# Fitting a helix to a monooxygenase surface

A protein surface that mixes oily and charged side chains poses a chemical dilemma. A binder gains by covering the hydrocarbon, but any charge it covers loses contact with water and needs a partner in return. The helical site considered here, on a bacterial antibiotic biosynthesis monooxygenase, is such a surface. Every structure and binding effect described below was computed rather than measured.

The target sequence: MSKLGFLVRFEAKPEGAEAVGQLLRDAVELARAEEGTVSWYSFQESPTVFGVFDTFDDEEGRDAHLNGRIADAIREIAPTLLAAPPEIKRTTILAIK

The starting minibinder, 88 residues long: SAAEREYRILVFYVRMIARVLVARGKNLSPETKREILRAAEEAIARAGGSAERLRREKDRFIERARELIAGDPELREKLEEFVRAINQ

In silico complex, binder last:
């Protein structure tokens, strides 16, 4: 049962928005390969603002995600494609349907 | 299946490498940046959905990328870091 999550916000530079969107579309297969990541959603709020919401059963899985291949890719592109560092919020999941 | 998952992961890496090179390649011409992205998509297209073939096409893409960034030592070092990581 998923108990923990990340809520992440990415603000892309205008010239980087297409690349960020493509990265987030492609990353789902890496998320599926992460044993500790229970759910992973990437989404777009506006032309330049994107997000990820993901869930984990425990802190080990959440920490592994933060050090995983998706996170590595984001760290590589952030200085060039994002207007600011990603905003990462740790969450406690209250309910799931 | 395992093969379909491997194929999709390889697609992700080929595209990610291309986009990181373009993003970090401050001294690359717009034409060179477009060719890096085109070469990545060509490798994926030539693989035709096969993980086995994409492993070989990925190597061709990487060699093309090396040629295109030959004048940028920092970018070449970054590419080789990805190559080592993928082959583990």
């Amino acid at each position: 049962m998923s108990k923990l999550g990340f809520l992440v916000r990415f603000e892309a530079k205008p010239e980087g928005a297409e690349a960020v969107g493509q990265l987030l579309r492609d990353a789902v297969e890496l998320a599926r390969a992460e044993e500790g990541t229970v759910s992973w959603y990437s989404f777009q709020e506006s032309p330049t603002v994107f997000g990820v919401f993901d869930t984990f059963d425990d802190e080990e899985g959440r920490d592994a995600h933060l050090n995983g291949r998706i996170a590595d890719a984001i760290r590589e592109i952030a200085p060039t494609l994002l207007a600011a560092p990603p905003e990462i919020k740790r969450t406690t999941i209250l309910a799931i349907k | 299946s395992a093969a379909e998952r491997e194929y999709r992961i390889l697609v992700f890496y080929v595209r990610m490498i291309a986009r990181v090179l373009v993003a970090r390649g401050k001294n690359l011409s717009p034409e060179t940046k477009r060719e890096i992205l085109r070469a990545a998509e060509e490798a994926i297209a030539r693989a035709g959905g096969s993980a086995e073939r994409l492993r070989r096409e990925k190597d061709r893409f990487i060699e093309r990328a090396r040629e295109l960034i030959a004048g940028d030592p920092e970018l070449r070092e970054k590419l080789e870091e990805f190559v080592r990581a993928i082959n583990q």

The binder docked mainly through its first helix, with some help from its fourth. Each trial edited the running best and was compared with it.

## Along the first helix

Following A23S in trial 1, the binder was predicted to bind about as strongly as before. Its alanine had rested against target T80, and serine kept that contact while adding a hydrogen bond. A hydroxyl gives up water to make such a bond, which may explain the even trade. A few new contacts elsewhere brought no clear gain either, and the starting design stayed.

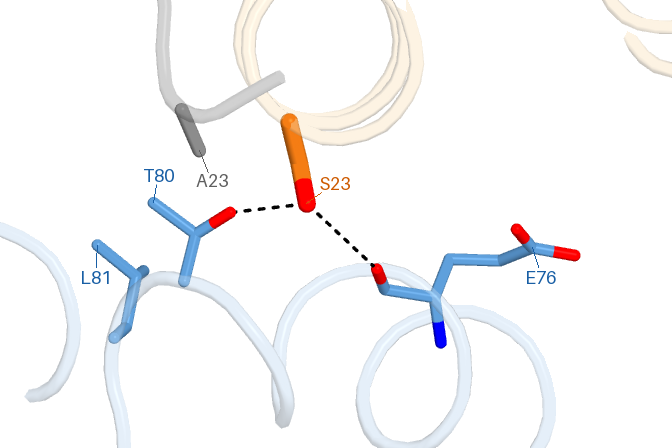
A23S near target E76, T80 and L81, with the old side chain gray, the new one orange and target residues blue. Dashes in these pictures mark polar contacts in a single prediction; the text goes by what most predictions agree on, which may be fewer bonds.

In trial 2, modelled engagement of the target by the F12L variant waned. The binder's phenylalanine had nestled among target L23, D26, A27, L30 and A73, whereas the variant could not be placed reliably. Leucine is also oily, but probably too small to span this patch. F12 was kept.

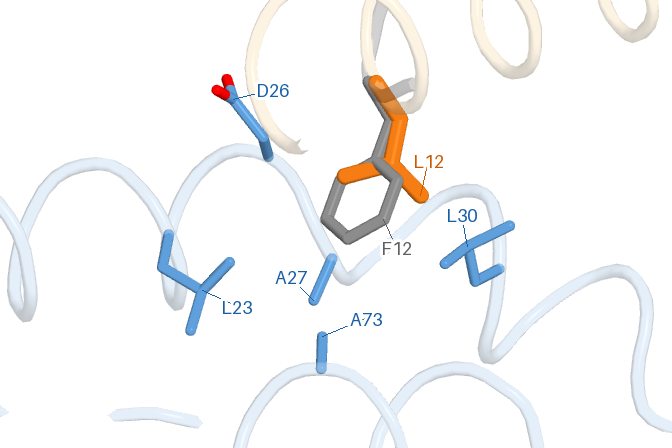
F12L overlaid among target L23, D26, A27, L30 and A73.

The R5Q/R15H form in trial 3 was predicted to perform worse than the running best. Binder R5 had only grazed target E29, R32 and A33, while R15 had formed a salt bridge with target D26. With two charges changed and no dependable model of the new complex, neither edit could be singled out. Both were dropped.

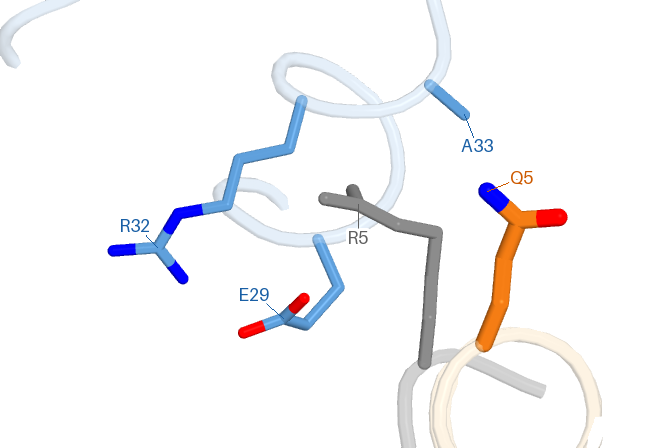
R5Q overlaid beside target E29, R32 and A33.

After R15I in trial 4, predicted binding was weaker. Isoleucine cannot pair with target D26 as arginine had, and its branched shape suits a helix less well. Either might have mattered, but the variant's position on the target was too uncertain to tell. The binder kept R15.

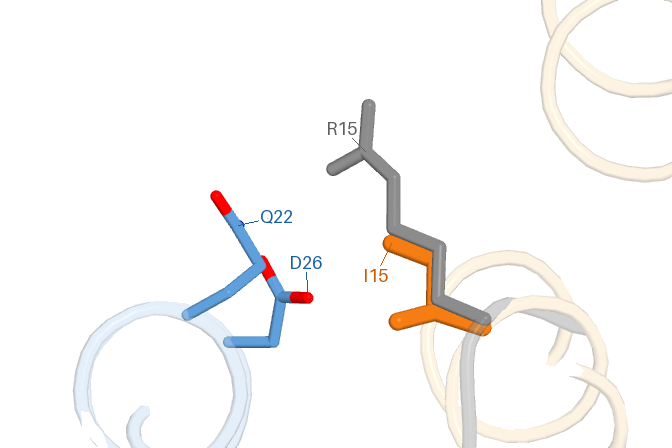
R15I overlaid beside target Q22 and D26.

## Around the target's D26 and E29

Computed engagement by the R8L variant in trial 5 intensified greatly. Binder R8 had lain against target E29 in a salt bridge, while leucine merely brushed target E29, L30 and A33. Farther along the helix, binder R19 left target A19, settled against target L23 and replaced binder R15 as the partner of target D26. Since leucine touched so little, the benefit may have come from letting the helix reseat. This variant became the running best.

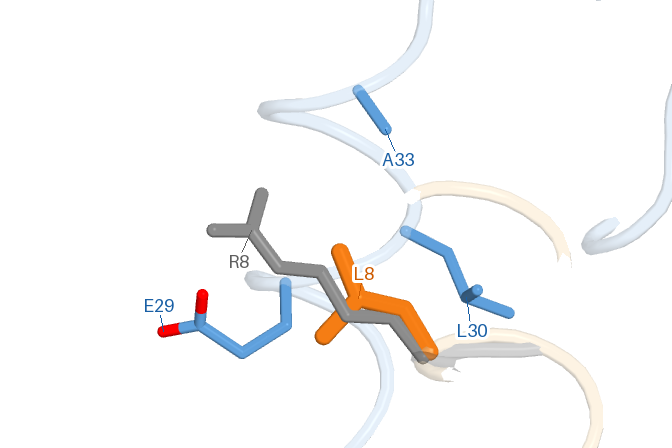
R8L overlaid near target E29, L30 and A33.

Against the target, the R19M form in trial 6 performed far worse than the running best in the predictions. Binder R19 had been doing two jobs, lying along target Q22 and L23 while pairing its charge with target D26. Methionine offers a flexible chain without the charge, so the missing salt bridge is a plausible cause, although no trustworthy docking emerged. R19 stayed.

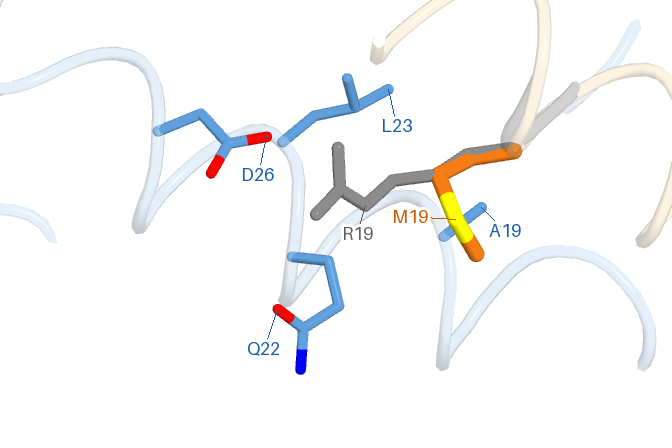
R19M overlaid among target A19, Q22, L23 and D26.

Following R15H alone in trial 7, the binder was expected to bind much more weakly, and the edit was discarded. By now binder R15 only skimmed target D26, and the histidine variant had no reliable placement. The contacts do not explain so large a loss.

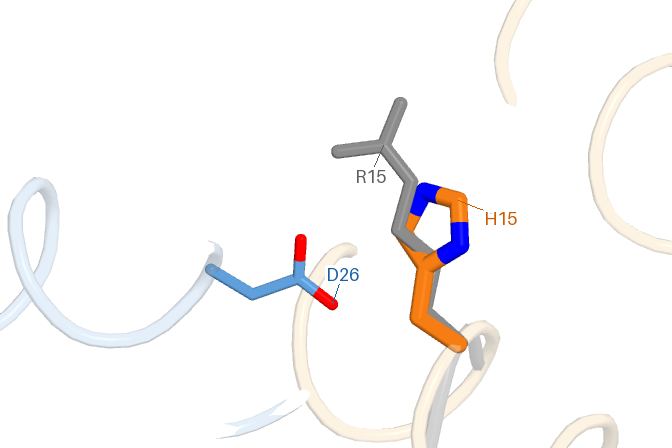
R15H overlaid next to target D26.

## Beside the target's T80

In trial 8, predicted engagement by the R24A variant intensified. The binder's arginine had leaned on target T80, which alanine hardly reached, and binder F82 gained a contact with target I77. Removing a long, charged side chain that had no salt bridge to the target may have let its neighbours fit better. R24A joined R8L in the running best.

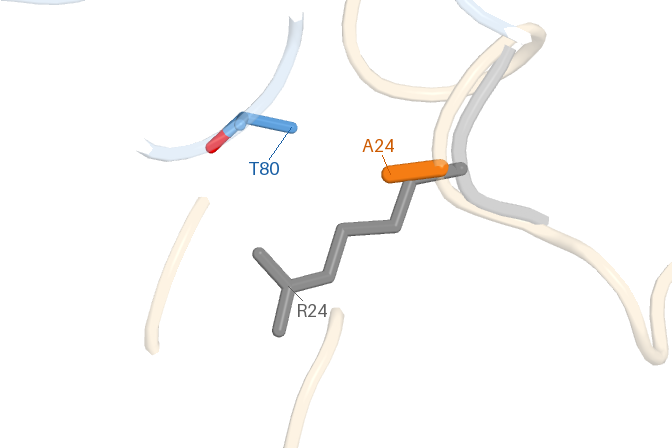
R24A next to target T80.

The A23Y form in trial 9 was computed to perform far worse than the running best. Binder A23 had sat at the edge of contact with target E15, G16, A19 and L81. Tyrosine pressed against target E15, G16, T80 and L81, but binder R19 lost target L23 and binder F82 lost target I77. Given that small serine had been tolerated earlier, the bulky ring probably wedged the surfaces out of alignment. Alanine remained.

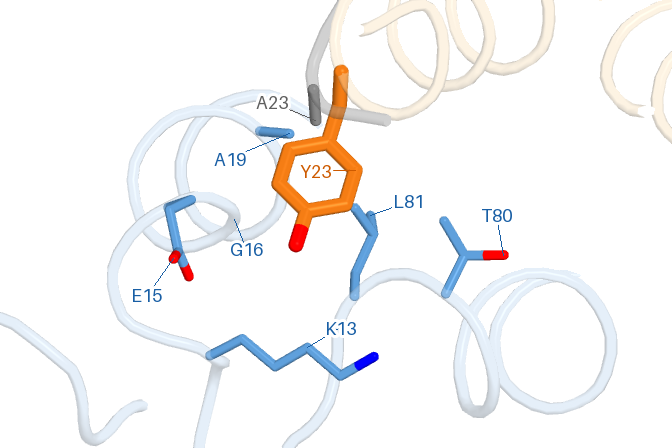
A23Y among target K13, E15, G16, A19, T80 and L81.

## The flanks at the target's R69 and A33

Following Y13E/F82L in trial 10, predicted binding was stronger. Binder Y13 had made only glancing contact with target R69, D72 and A73, whereas glutamate lay against R69 and formed a salt bridge. On the binder's fourth helix, leucine kept the phenylalanine's contact with target E76 but lost target I77. The new charge pair is an appealing explanation, though neither edit was tested alone. Both were carried forward.

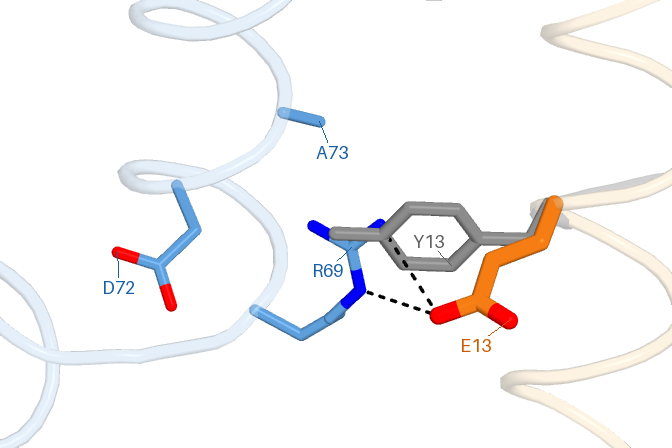
Y13E beside target R69, D72 and A73.

Modelled engagement by the E13L variant waned in trial 11. Leucine gave up the salt bridge to target R69 and touched target I70, while binder F12 traded target A73 for I70. Binder E6 picked up a bridge to R69, apparently without making up the difference. This suggests that it matters which position supplies the charge, and E13 was retained.

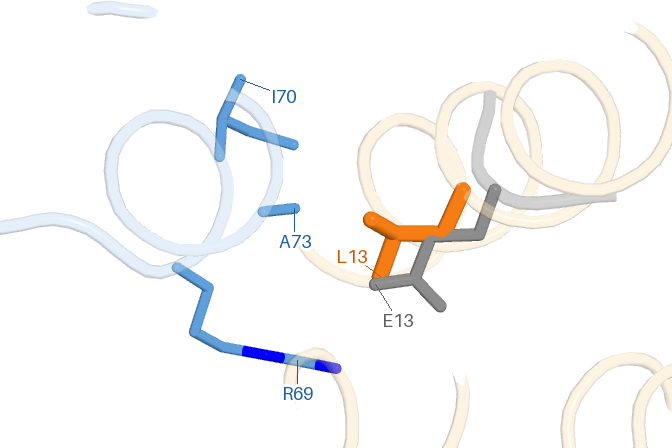
E13L beside target R69, I70 and A73.

The R5I form in trial 12 was predicted to perform on a par with the running best. Arginine and isoleucine both just grazed target A33, so a considerable change in chemistry seemingly had little to act on. The edit was not adopted.

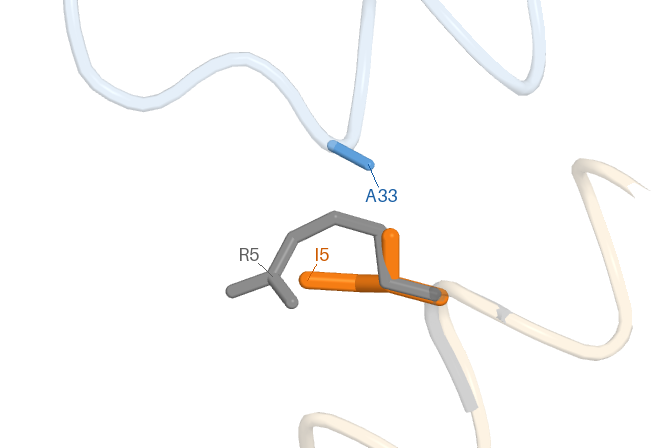
R5I near target A33.

## The hydrophobic stripe and its surroundings

After M16D/V20I in trial 13, the binder was expected to bind far more weakly. Its M16 had rested on target L23, A73 and I77, and its V20 on target T80 and L81. The variant yielded no convincing bound structure. Burying aspartate among nonpolar residues seems costlier than adding one carbon to valine, but the paired edits left that unproven. Neither was kept.

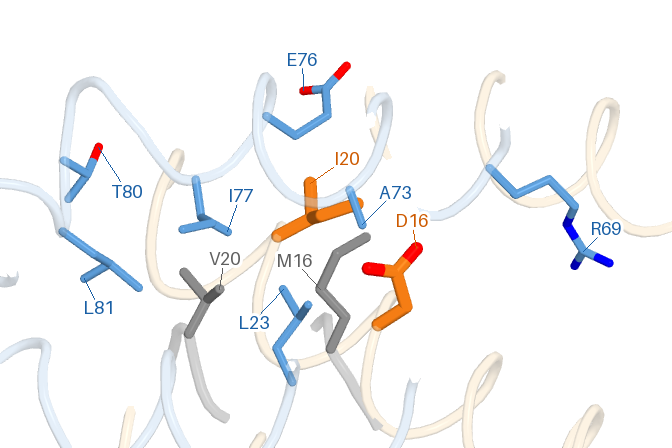
M16D/V20I among target L23, R69, A73, E76, I77, T80 and L81.

In trial 14, computed engagement by the E77A variant persisted essentially unchanged. This position on the binder's fourth helix made no lasting contact with the target as either glutamate or alanine, which fits the neutral result. The running best stood.

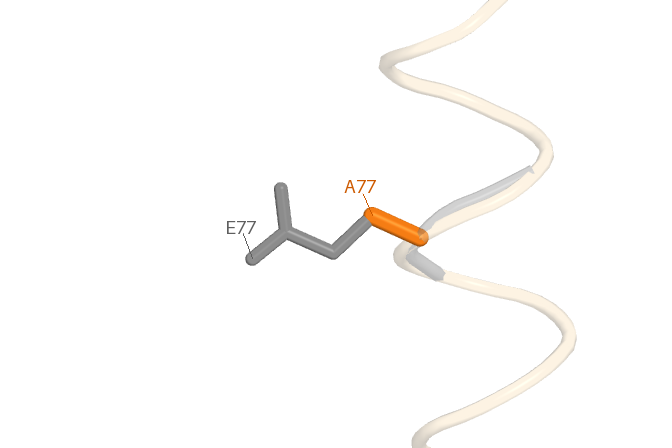
E77A on the binder, with no target residue close enough to draw.

Against the target, the V20W form in trial 15 was predicted to fare worse than the running best. Tryptophan kept valine's contacts with target T80 and L81, reached target I77 and hydrogen-bonded to T80. Elsewhere, however, binder F12 lost target A73, and binder I9 and E13 no longer lay snugly against target R69. The large ring apparently bought local contact at the expense of fit along the helix, and V20 stayed.

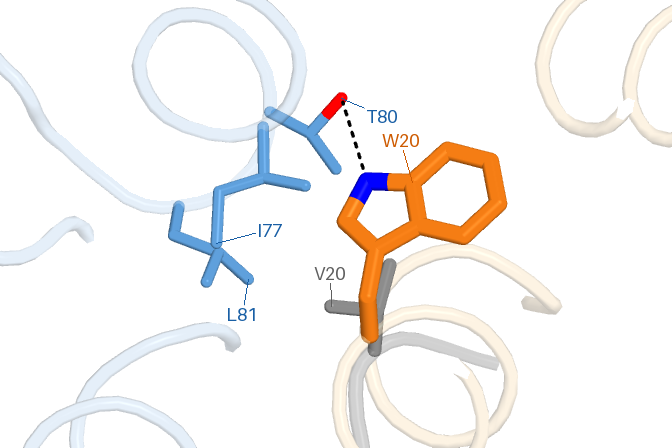
V20W beside target I77, T80 and L81.

Following F12K/A24S in trial 16, predicted binding was much weaker. Binder F12 had covered the largely nonpolar patch around target L23, A27, L30 and A73, while binder A24 scarcely met target T80. The variant could not be docked with confidence. The earlier F12L result points to loss of the ring as the likelier cause, though serine may have contributed. Both edits were dropped.

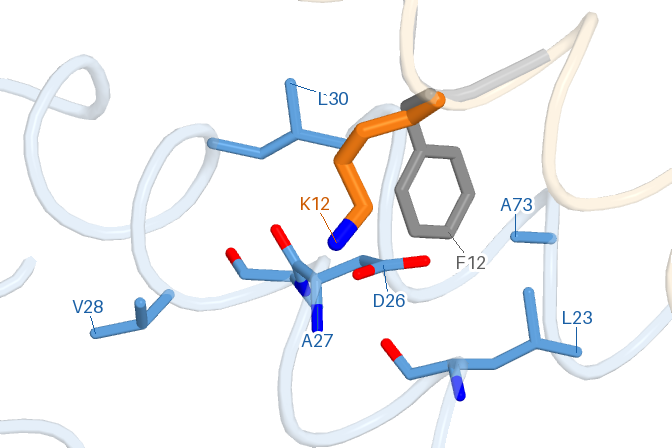
F12K overlaid among target L23, D26, A27, V28, L30 and A73.

Modelled engagement by the R5Y variant held about level in trial 17. Tyrosine settled against target A33, which the binder's arginine had only brushed. As with isoleucine, changing this peripheral side chain seemed to matter little, and R5 remained.

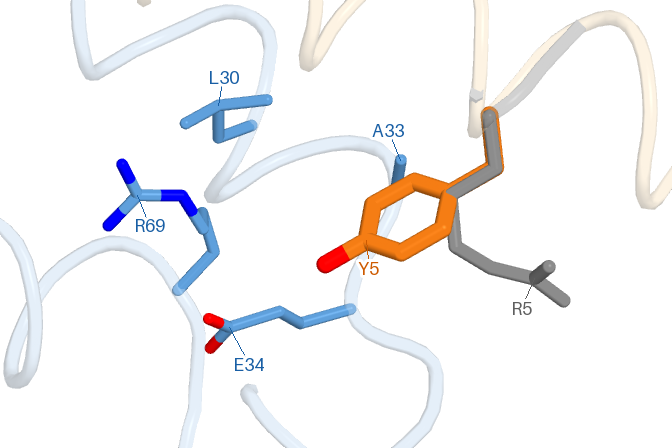
R5Y near target L30, A33, E34 and R69.

## What this surface asks of a binder

The best design overall came from trial 10 and carried R8L/Y13E/R24A/F82L. It was predicted to bind far better than the start, with a confidently modelled interface.

Its sequence: SAAEREYLILVFEVRMIARVLVAAGKNLSPETKREILRAAEEAIARAGGSAERLRREKDRFIERARELIAGDPELREKLEELVRAINQ

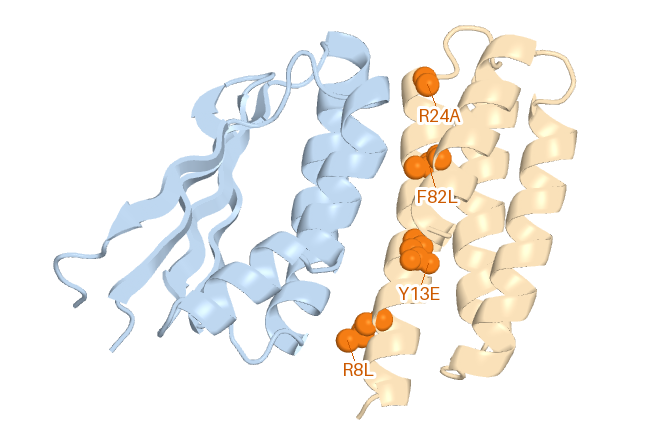
The whole final complex, with the target pale blue, the binder pale orange and side chains that differ from the start as orange spheres.

The predictions favor a helix with a well-fitted hydrophobic stripe. On the binder, that means aromatic F12 over target L23, A27, L30 and A73, flexible M16 against target L23, A73 and I77, and compact V20 beside target T80 and L81. Complementary charges flank the stripe, with binder R19 pairing with target D26 and binder E13 with target R69. Binder I9 adds packing against R69, while binder L82 and A85 rest on target E76.

Around that core, the predictions favor leucine over arginine at binder position 8, small residues at 23 and 24, and arginine at 15 despite its sparse contact. Binder positions 5 and 77 tolerated the changes tried. The models argue against giving up the ring at 12, removing the charge at 13 or 19, putting large aromatics at 20 or 23, and probably placing a charge at 12 or 16. On this surface, an extra local contact appeared to be worth less than the fit of the whole helix.